Biochemist: The target is 50S ribosomal protein L25 from Micrococcaceae, a ribosomal protein, and the sequence may cover only one domain of it: MSEIKITAEPRTDFGKGYARRIRAVGDIPAVIYGNGKEPKHVTLPGHETTLAVRNKDVVLVIEVDGEQFKTRVQDIQRHPIRPELQHIDLLFVD
The binder is a nanobody, numbered sequentially along its chain, and it starts as: EVQLVESGGGLVQAGGSLRLSCVASGILISDESLAWYRQPPGNERDWVATIRPIGTFYADSVKGRFTVSRDNAKNTLYLQMNSLEPEDTATYYCWDRDDDIWGQGTLVTVSS

Structure prediction before any mutation:
């Protein structure tokens, strides 16, 4: 099982306008949840993440605020025509 | 502006069923990624189920027992809970992912 480390930024602003601003600079809004943990909203680097999730079975090691979290892809919202990813749902794994 | 209000919680015996409701205002549930969470006593909130316009997803602990659905005409999200166990005792919350808005919660107590 391949693991790919992704450095993420925490999100503190929500709603469609803020998500659109994230995508406008080439990044991807995402959330990590499950496994008895509160949801964690992050911004993922667009190019690196898009390549990494070509295999939906990938394990993403998300580094945010000095911590690392192993995750797997729960769901990817894709643009219907462009290669741009709209949002990624990730699950915490042990 | 976005508001979520849960209802339908209560005391139920093990093996029983209960349907929770989450009425939304300020959004159209047909367009949103909405989820149910639960917070057992003394623990953090844990993900239960997600419904998006084109799919539903469930935590392993509830698969086959719980069903999430929606009624777009009533702008209401439902959680049908079957085969309830004492471990399902929790406060259940409705969550709007994109806006990060939570409801107030509704308590479900499952007795043996």
């Amino acid at each position: 099982m391949s693991e790919i480390k992704i450095t993420a930024e925490p999100r503190t602003d929500f709603g469609k306008g803020y998500a659109r601003r994230i995508r406008a600079v080439g990044d991807i809004p995402a959330v990590i949840y499950g496994n008895g943990k509160e949801p964690k909203h992050v911004t993922l680097p667009g190019h690196e993440t898009t390549l990494a999730v070509r295999n939906k079975d990938v394990v993403l090691v998300i580094e945010v605020d000095g911590e690392q979290f192993k995750t797997r892809v729960q769901d990817i919202q894709r643009h219907p025509i462009r290669p741009e990813l709209q949002h990624i749902d990730l699950l915490f794994v042990d | 502006e976005v508001q979520l209000v849960e209802s339908g919680g209560g005391l139920v015996q093990a093996g029983g069923s209960l349907r929770l409701s989450c009425v939304a205002s300020g959004i159209l549930i047909s367009d949103e990624s909405l989820a149910w969470y639960r917070q057992p006593p003394g623990n953090e909130r844990d993900w239960v189920a997600t419904i998006r316009p084109i799919g539903t997803f469930y935590a392993d602990s509830v698969k086959g027992r719980f069903t999430v659905s929606r009624d777009n005409a009533k702008n209401t999200l439902y959680l049908q809970m079957n085969s309830l166990e004492p471990e399902d005792t929790a406060t259940y919350y409705c969550w709007d992912r994109d806006d990060d808005i939570w409801g107030q919660g509704t308590l479900v107590t499952v007795s043996s």
Where does it sit?

Structural biologist: On a mixed surface. The target offers strand residues V31, Y33, H41, Q74, D75, Q77, H87, D89 and L91, a loop from G34 to P39, and F14 and G15 beside the helix residue K16. These structures and verdicts all come from a model's predictions; nothing here has been measured in a lab.

Biochemist: And which binder residues hold it there at the start?

Structural biologist: In the framework, Y37 and W102 lie against target P39, W47 covers Y33 and L91, R45 pairs with E38, and D46 hydrogen-bonds to the backbone of G36. E44 sits close to E38, a like charge. In CDR2, R52 reaches D75 and Q77, and F57 rests on D75. In CDR3, W95 covers V31, P39 and H41, R97 reaches Q77, H87 and D89, D98 pairs backbone to backbone with G15, and D100 meets F14 and H41.

Biochemist: Step 1 combines R52→G, F57→E and D98→Y. What happens?

Structural biologist: It is predicted to be strongly deleterious, so the start remains the running best. R52 had a salt bridge with target D75, F57 lay on that same residue, and D98 held G15. With the mutations, the model no longer settles on a binding pose. One likely contributor is E57, which places a negative charge near the acidic D75.

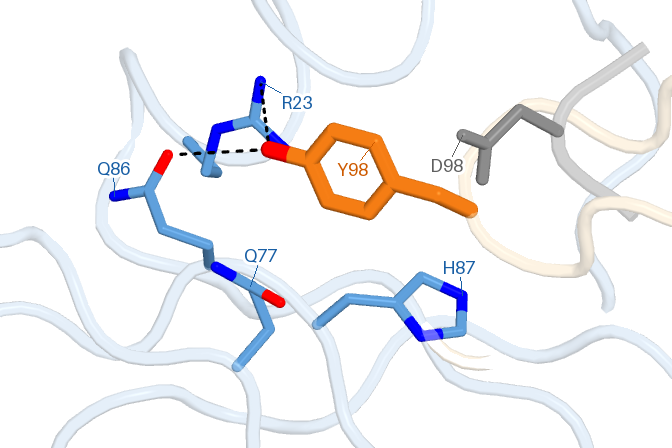
D98→Y in close-up, with the old side chain gray, the new one orange and target residues R23, Q77, Q86 and H87 blue. Throughout, dashed lines are the polar contacts of just the one model drawn; the text counts only contacts that most of the models share.

Biochemist: Step 2 returns to the start and tries F57→W, D98→N and D100→E.

Structural biologist: Strongly deleterious, by prediction, and the start stays in place. The contacts of F57 with D75, D98 with G15, and D100 with F14 and H41 all lose a reliable pose. These are mild swaps: W57 is still aromatic and E100 still acidic. Glutamate's extra length may suit the spot by F14 and H41 poorly, but the combination cannot confirm that.

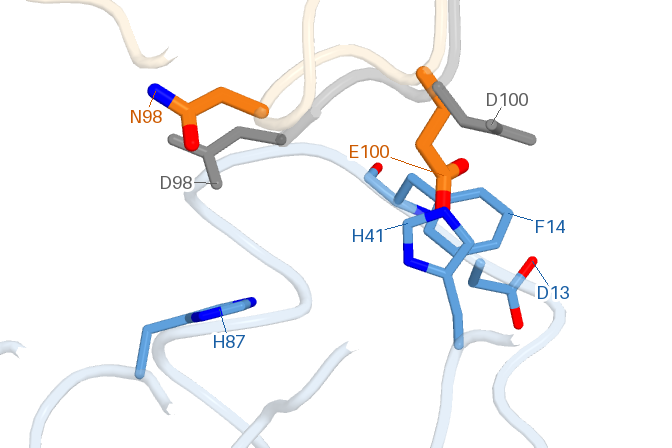
D100→E and D98→N, laid onto the earlier design's pose, near target residues D13, F14, H41 and H87.

Biochemist: Step 3, on the same start: R52→Q, F57→R and D99→R?

Structural biologist: This one is predicted to be neutral, and the running best is unchanged. Q52 is left with only marginal contact to target D75, Q77 and D89, while R57 forms a salt bridge with D75. D99 only grazed F14 and G15, and R99 still grazes F14. Plausibly, the positive charge at 57 makes up for the one lost at 52.

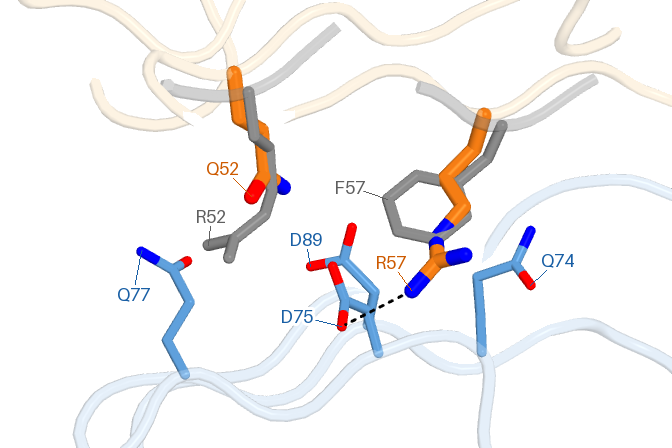
R52→Q and F57→R beside target residues Q74, D75, Q77 and D89.

Biochemist: Then step 4, still from the start, with F57→K, R97→N and D99→Y.

Structural biologist: The prediction is strongly deleterious; the start is kept. R97 had been busy, lying against V31 and H87, hydrogen-bonding to Q77 and H87, and pairing with D89. No dependable pose survives for any of the three new residues. Asparagine carries no charge, so losing the partner of D89 may matter here, though K57 and Y99 changed too.

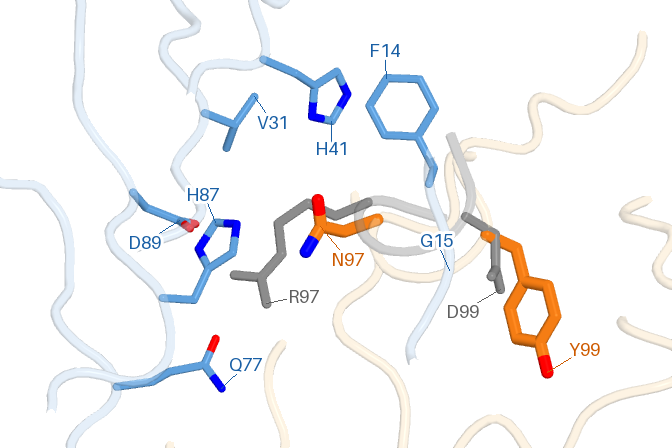
R97→N and D99→Y, laid onto the earlier design's pose, with target residues F14, G15, V31, H41, Q77, H87 and D89.

Biochemist: Step 5 applies E32→Q, W95→S and R97→Y to the start.

Structural biologist: Again a strongly deleterious prediction, with nothing carried forward. E32 made only slight contact with K16, but W95 covered V31, P39 and H41, and R97 served Q77, H87 and D89. The model loses confidence in where the binder sits. Serine is small and polar, so it probably cannot replace tryptophan's broad hydrophobic contact.

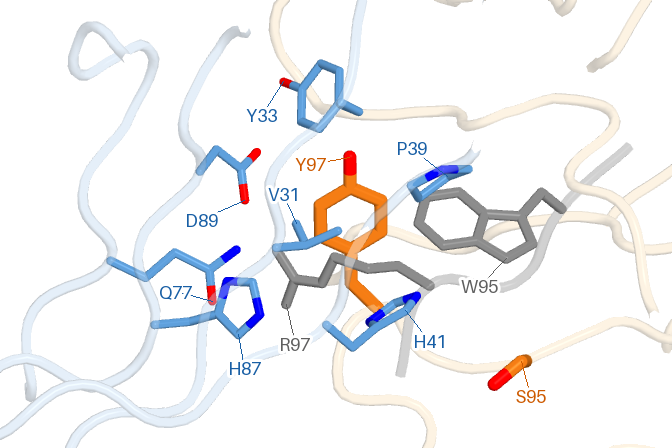
R97→Y and W95→S near target residues V31, Y33, P39, H41, Q77, H87 and D89.

Biochemist: What about step 6, the start with F57→W, R97→V and D98→S?

Structural biologist: The set is predicted to be strongly deleterious, and the start remains the one to beat. F57's contact with D75, R97's polar network and D98's backbone pairing with G15 all become uncertain. Valine could in principle still meet V31, but it has no charge to offer D89, which may be part of the problem.

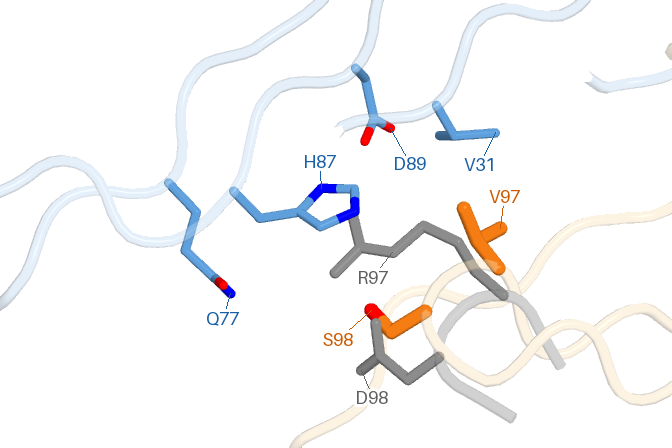
R97→V and D98→S with target residues V31, Q77, H87 and D89.

Biochemist: Step 7 puts R52→Y, R97→S and D100→Y on the start.

Structural biologist: That is predicted to be strongly deleterious too, so the running best does not move. R52 paired with D75 and R97 with D89; D100 hydrogen-bonded to H41. None of the replacements gets a trustworthy position. Two positive charges facing two target acids vanish together, a reasonable suspect, with Y100 as an untested accomplice.

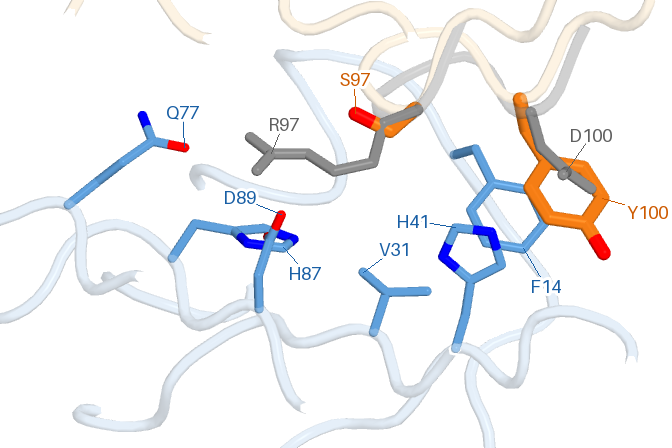
R97→S and D100→Y, laid onto the earlier design's pose, near target residues F14, V31, H41, Q77, H87 and D89.

Biochemist: Step 8 leaves both arginines alone and makes W95→L, D98→E and D99→A, again on the start.

Structural biologist: Its prediction is strongly deleterious, and the start is retained. W95's contacts with V31, P39 and H41, and D98's with G15, lose their defined pose; D99 had little contact to lose. Leucine is hydrophobic but not aromatic, and smaller than tryptophan, so thinner cover over V31 and P39 is one possible cause.

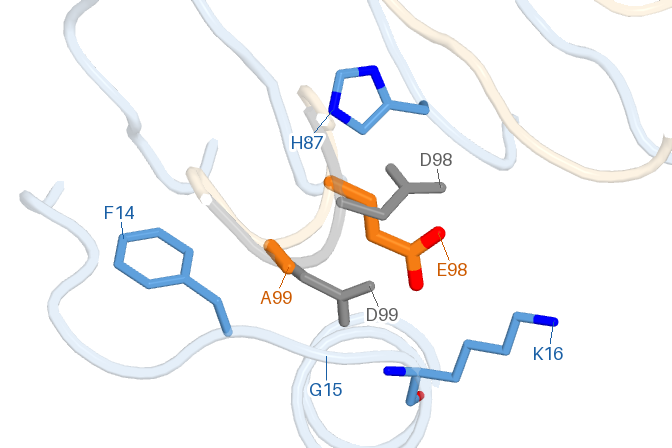
D98→E and D99→A, laid onto the earlier design's pose, beside target residues F14, G15, K16 and H87.

Biochemist: Step 9, from the start: R52→F, R97→Q and D98→L?

Structural biologist: Strongly deleterious is the prediction, and the start still leads. R52's link to D75, R97's to D89 and D98's backbone pairing with G15 are no longer placed with confidence. Glutamine can hydrogen-bond, but neither it nor phenylalanine is charged, so the acids D75 and D89 probably lose their partners.

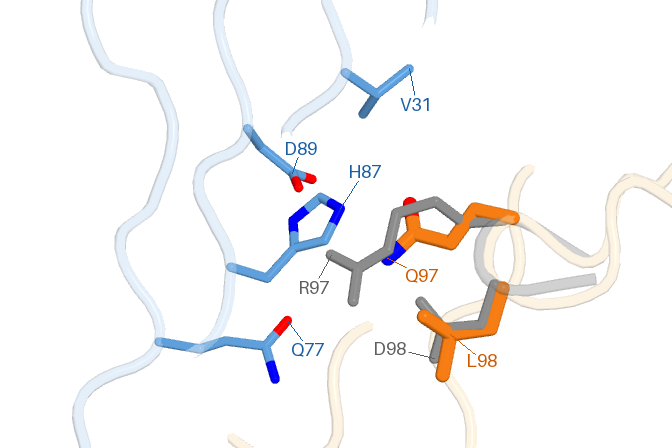
R97→Q and D98→L, laid onto the earlier design's pose, with target residues V31, Q77, H87 and D89.

Biochemist: Step 10 makes F57→H, D99→S and D100→N on the start.

Structural biologist: These are together predicted to be beneficial, and all three carry forward as the new running best. H57 still rests on target D75, and S99 still grazes F14 and G15. N100 keeps F14 and the hydrogen bond to H41, and now lies against H41 as well. Y37 gains Y33, and E44's side chain gains a hydrogen bond to the backbone of E38; W95 loses P39 and R97 loses V31. Asparagine is polar but uncharged, which suggests that position 100 needs polarity more than negative charge.

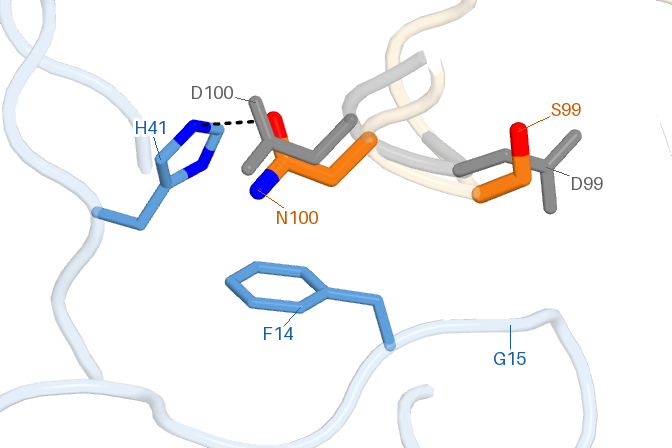
D100→N and D99→S near target residues F14, G15 and H41.

Biochemist: On that new running best, step 11 tries H57→I, R97→I and S99→D.

Structural biologist: The outcome is predicted to be strongly deleterious, so H57, R97 and S99 stay. I57 moves from D75 to Q74. I97 meets V31 but gives up R97's contacts with Q77 and H87, and D99 makes slight contact with F14, G15 and K16. Elsewhere, R52 gains a salt bridge with D89 and W95 regains P39, while Y37 loses Y33 and E44 loses E38. With gains and losses this mixed, the contacts do not explain so large a drop.

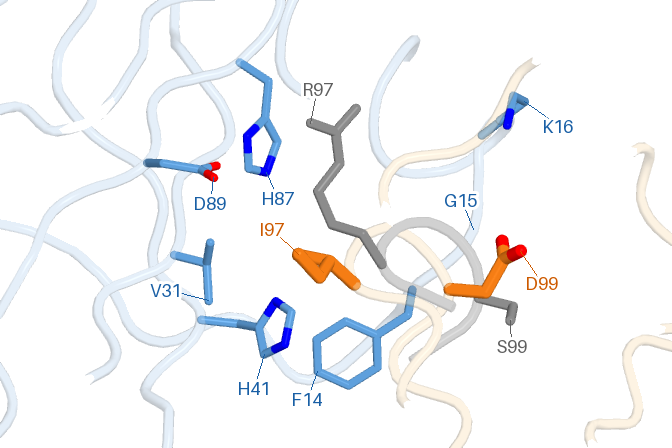
R97→I and S99→D with target residues F14, G15, K16, V31, H41, H87 and D89.

Biochemist: Step 12 keeps the charge at two positions: R52→K and D98→E, plus S99→K.

Structural biologist: It is nevertheless predicted to be strongly deleterious, and the running best holds. R52's salt bridge with D75 and contact with Q77, and D98's backbone pairing with G15, give way to an unsettled pose. Matching charge was evidently not enough in this combination, and the contacts do not show which mutation is responsible.

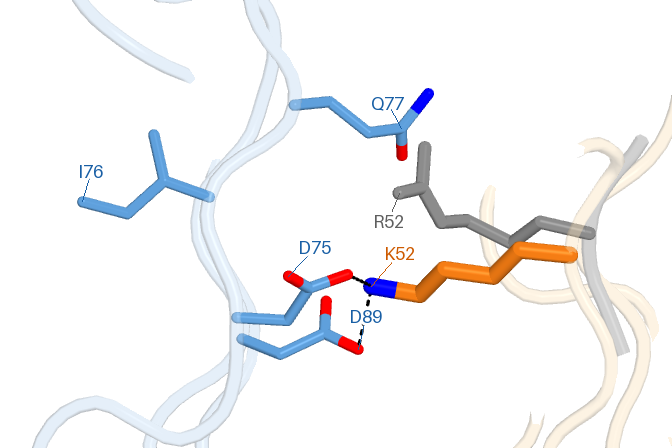
R52→K near target residues D75, I76, Q77 and D89.

Biochemist: And step 13, with D31→G, W95→F and S99→A on the same running best?

Structural biologist: Predicted to be strongly deleterious; nothing is adopted. D31 had no steady target contact and S99 very little, while W95 lay against V31 and H41. The new arrangement is not resolved with any confidence. F95 is still aromatic and hydrophobic, so the old contacts offer no clear culprit.

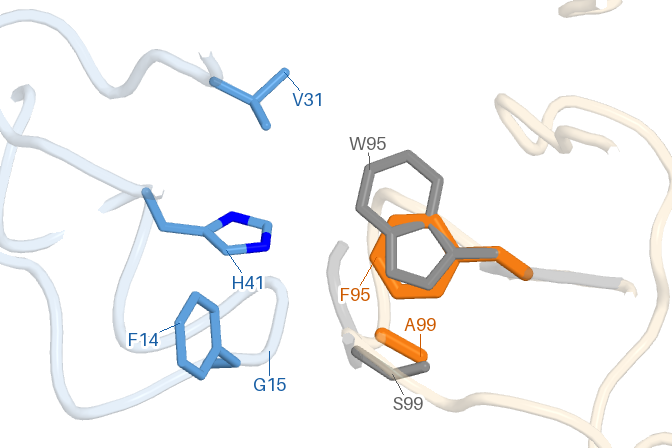
W95→F and S99→A, laid onto the earlier design's pose, beside target residues F14, G15, V31 and H41.

Biochemist: Step 14 changes R52→H, R97→K and D98→T.

Structural biologist: The model calls this strongly deleterious as well, a prediction that leaves the running best intact. R52 held D75 and Q77, R97 held Q77 and H87, and D98 paired with G15; none of their replacements is reliably placed. Histidine is a weaker positive partner than arginine, so D75 may be less well served, but three mutations are entangled.

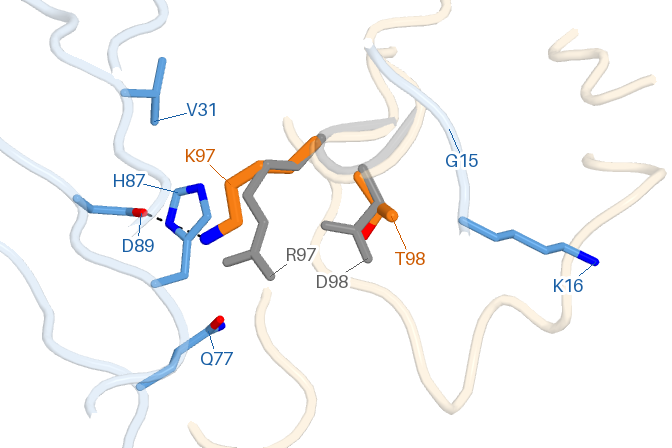
R97→K and D98→T with target residues G15, K16, V31, Q77, H87 and D89.

Biochemist: Step 15 moves away from the contacts, with L28→D, P53→S and G55→S.

Structural biologist: It is predicted to be beneficial, and all three join the running best. None of these positions has a steady target contact before or after. R97 regains V31, but Y37 loses Y33 and H57 loses D75, so the contacts do not account for the gain. Possibly a more polar surface suits these exposed positions.

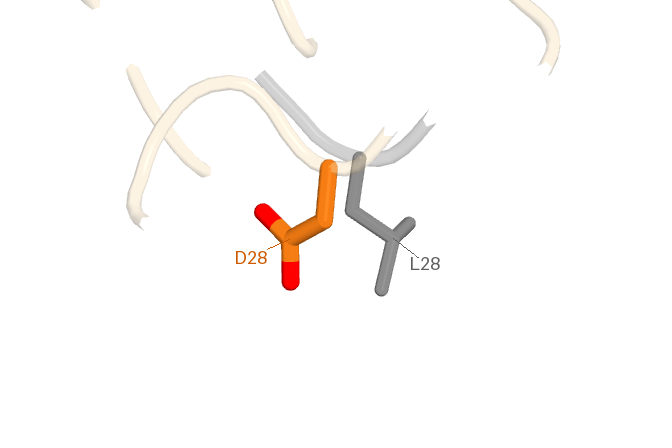
L28→D in close-up, with no target residue close enough to be drawn.

Biochemist: Step 16 builds on that with S30→G, S33→G and another try at R97→I.

Structural biologist: This time the prediction is beneficial, and the three mutations are carried forward. G30 and G33 touch nothing steadily, as before. I97 keeps only V31, giving up Q77, H87 and D89. R52 drops D75 but gains a hydrogen bond to H87 and a salt bridge with D89, and T50 gains a hydrogen bond to Y33. R45's backbone bond to E38 and D98's salt bridge with K16 disappear. R52 probably covers for the lost arginine at D89, though it also did so in step 11, so that cannot be the whole story.

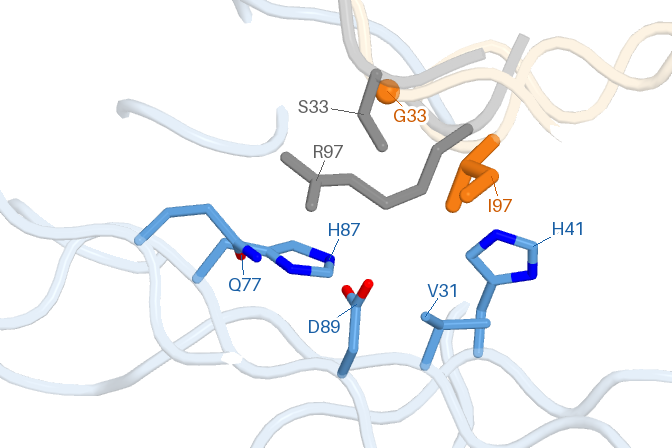
R97→I and S33→G near target residues V31, H41, Q77, H87 and D89.

Biochemist: Step 17 makes D31→S, E32→D and W95→F on this version.

Structural biologist: Predicted to be neutral, so the running best stays as it is. S31 grazes K16 just as D31 did. D32 loses E32's salt bridge with K16, perhaps because aspartate is shorter. F95 keeps P39 but drops V31 and Y33, while H57 gains a hydrogen bond to Q74.

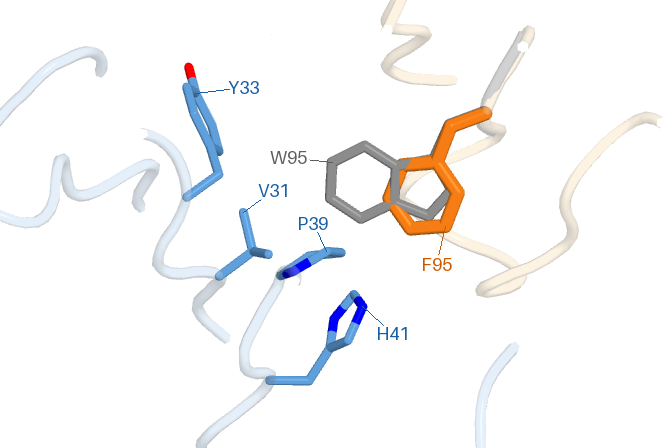
W95→F beside target residues V31, Y33, P39 and H41.

Biochemist: So which design is the overall best?

Structural biologist: The one from step 16, predicted to be far better than the start, with a confidently modelled interface: EVQLVESGGGLVQAGGSLRLSCVASGIDIGDEGLAWYRQPPGNERDWVATIRSISTHYADSVKGRFTVSRDNAKNTLYLQMNSLEPEDTATYYCWDIDSNIWGQGTLVTVSS

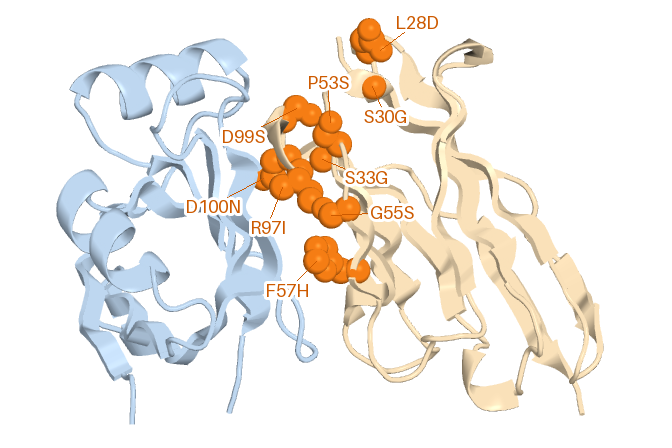
The whole final complex, with the target pale blue, the binder pale orange and the side chains that differ from the start shown as orange spheres.

Biochemist: What does this target want from a binder, then?

Structural biologist: The predictions favor a framework that grips the G34–P39 loop: Y37 and W102 on P39, R45 on E38, D46 on G36, with W47 on Y33 and L91. Those residues were never varied, so their importance is inferred from contacts alone. At 95, a large aromatic looks safest: serine and leucine appear only in failing sets, while phenylalanine is neutral once and deleterious once.

Biochemist: And the charged and polar positions?

Structural biologist: Keep R52 facing D75, Q77, H87 and D89; glutamine there is tolerated only alongside R57. At 57, histidine is favored near Q74 and D75, and an acid is best avoided. Isoleucine at 97 can work against V31, but its context matters. Asparagine suits 100, beside F14 and H41, and serine is acceptable at 99. Be cautious with D98: every set that changes it is predicted to be deleterious, yet none tests it alone, and its lasting contact with G15 is through the backbone. Finally, don't neglect positions away from the target: polar residues at 28, 53 and 55, and glycines at 30 and 33, all arrive in beneficial sets, though their separate contributions remain unknown.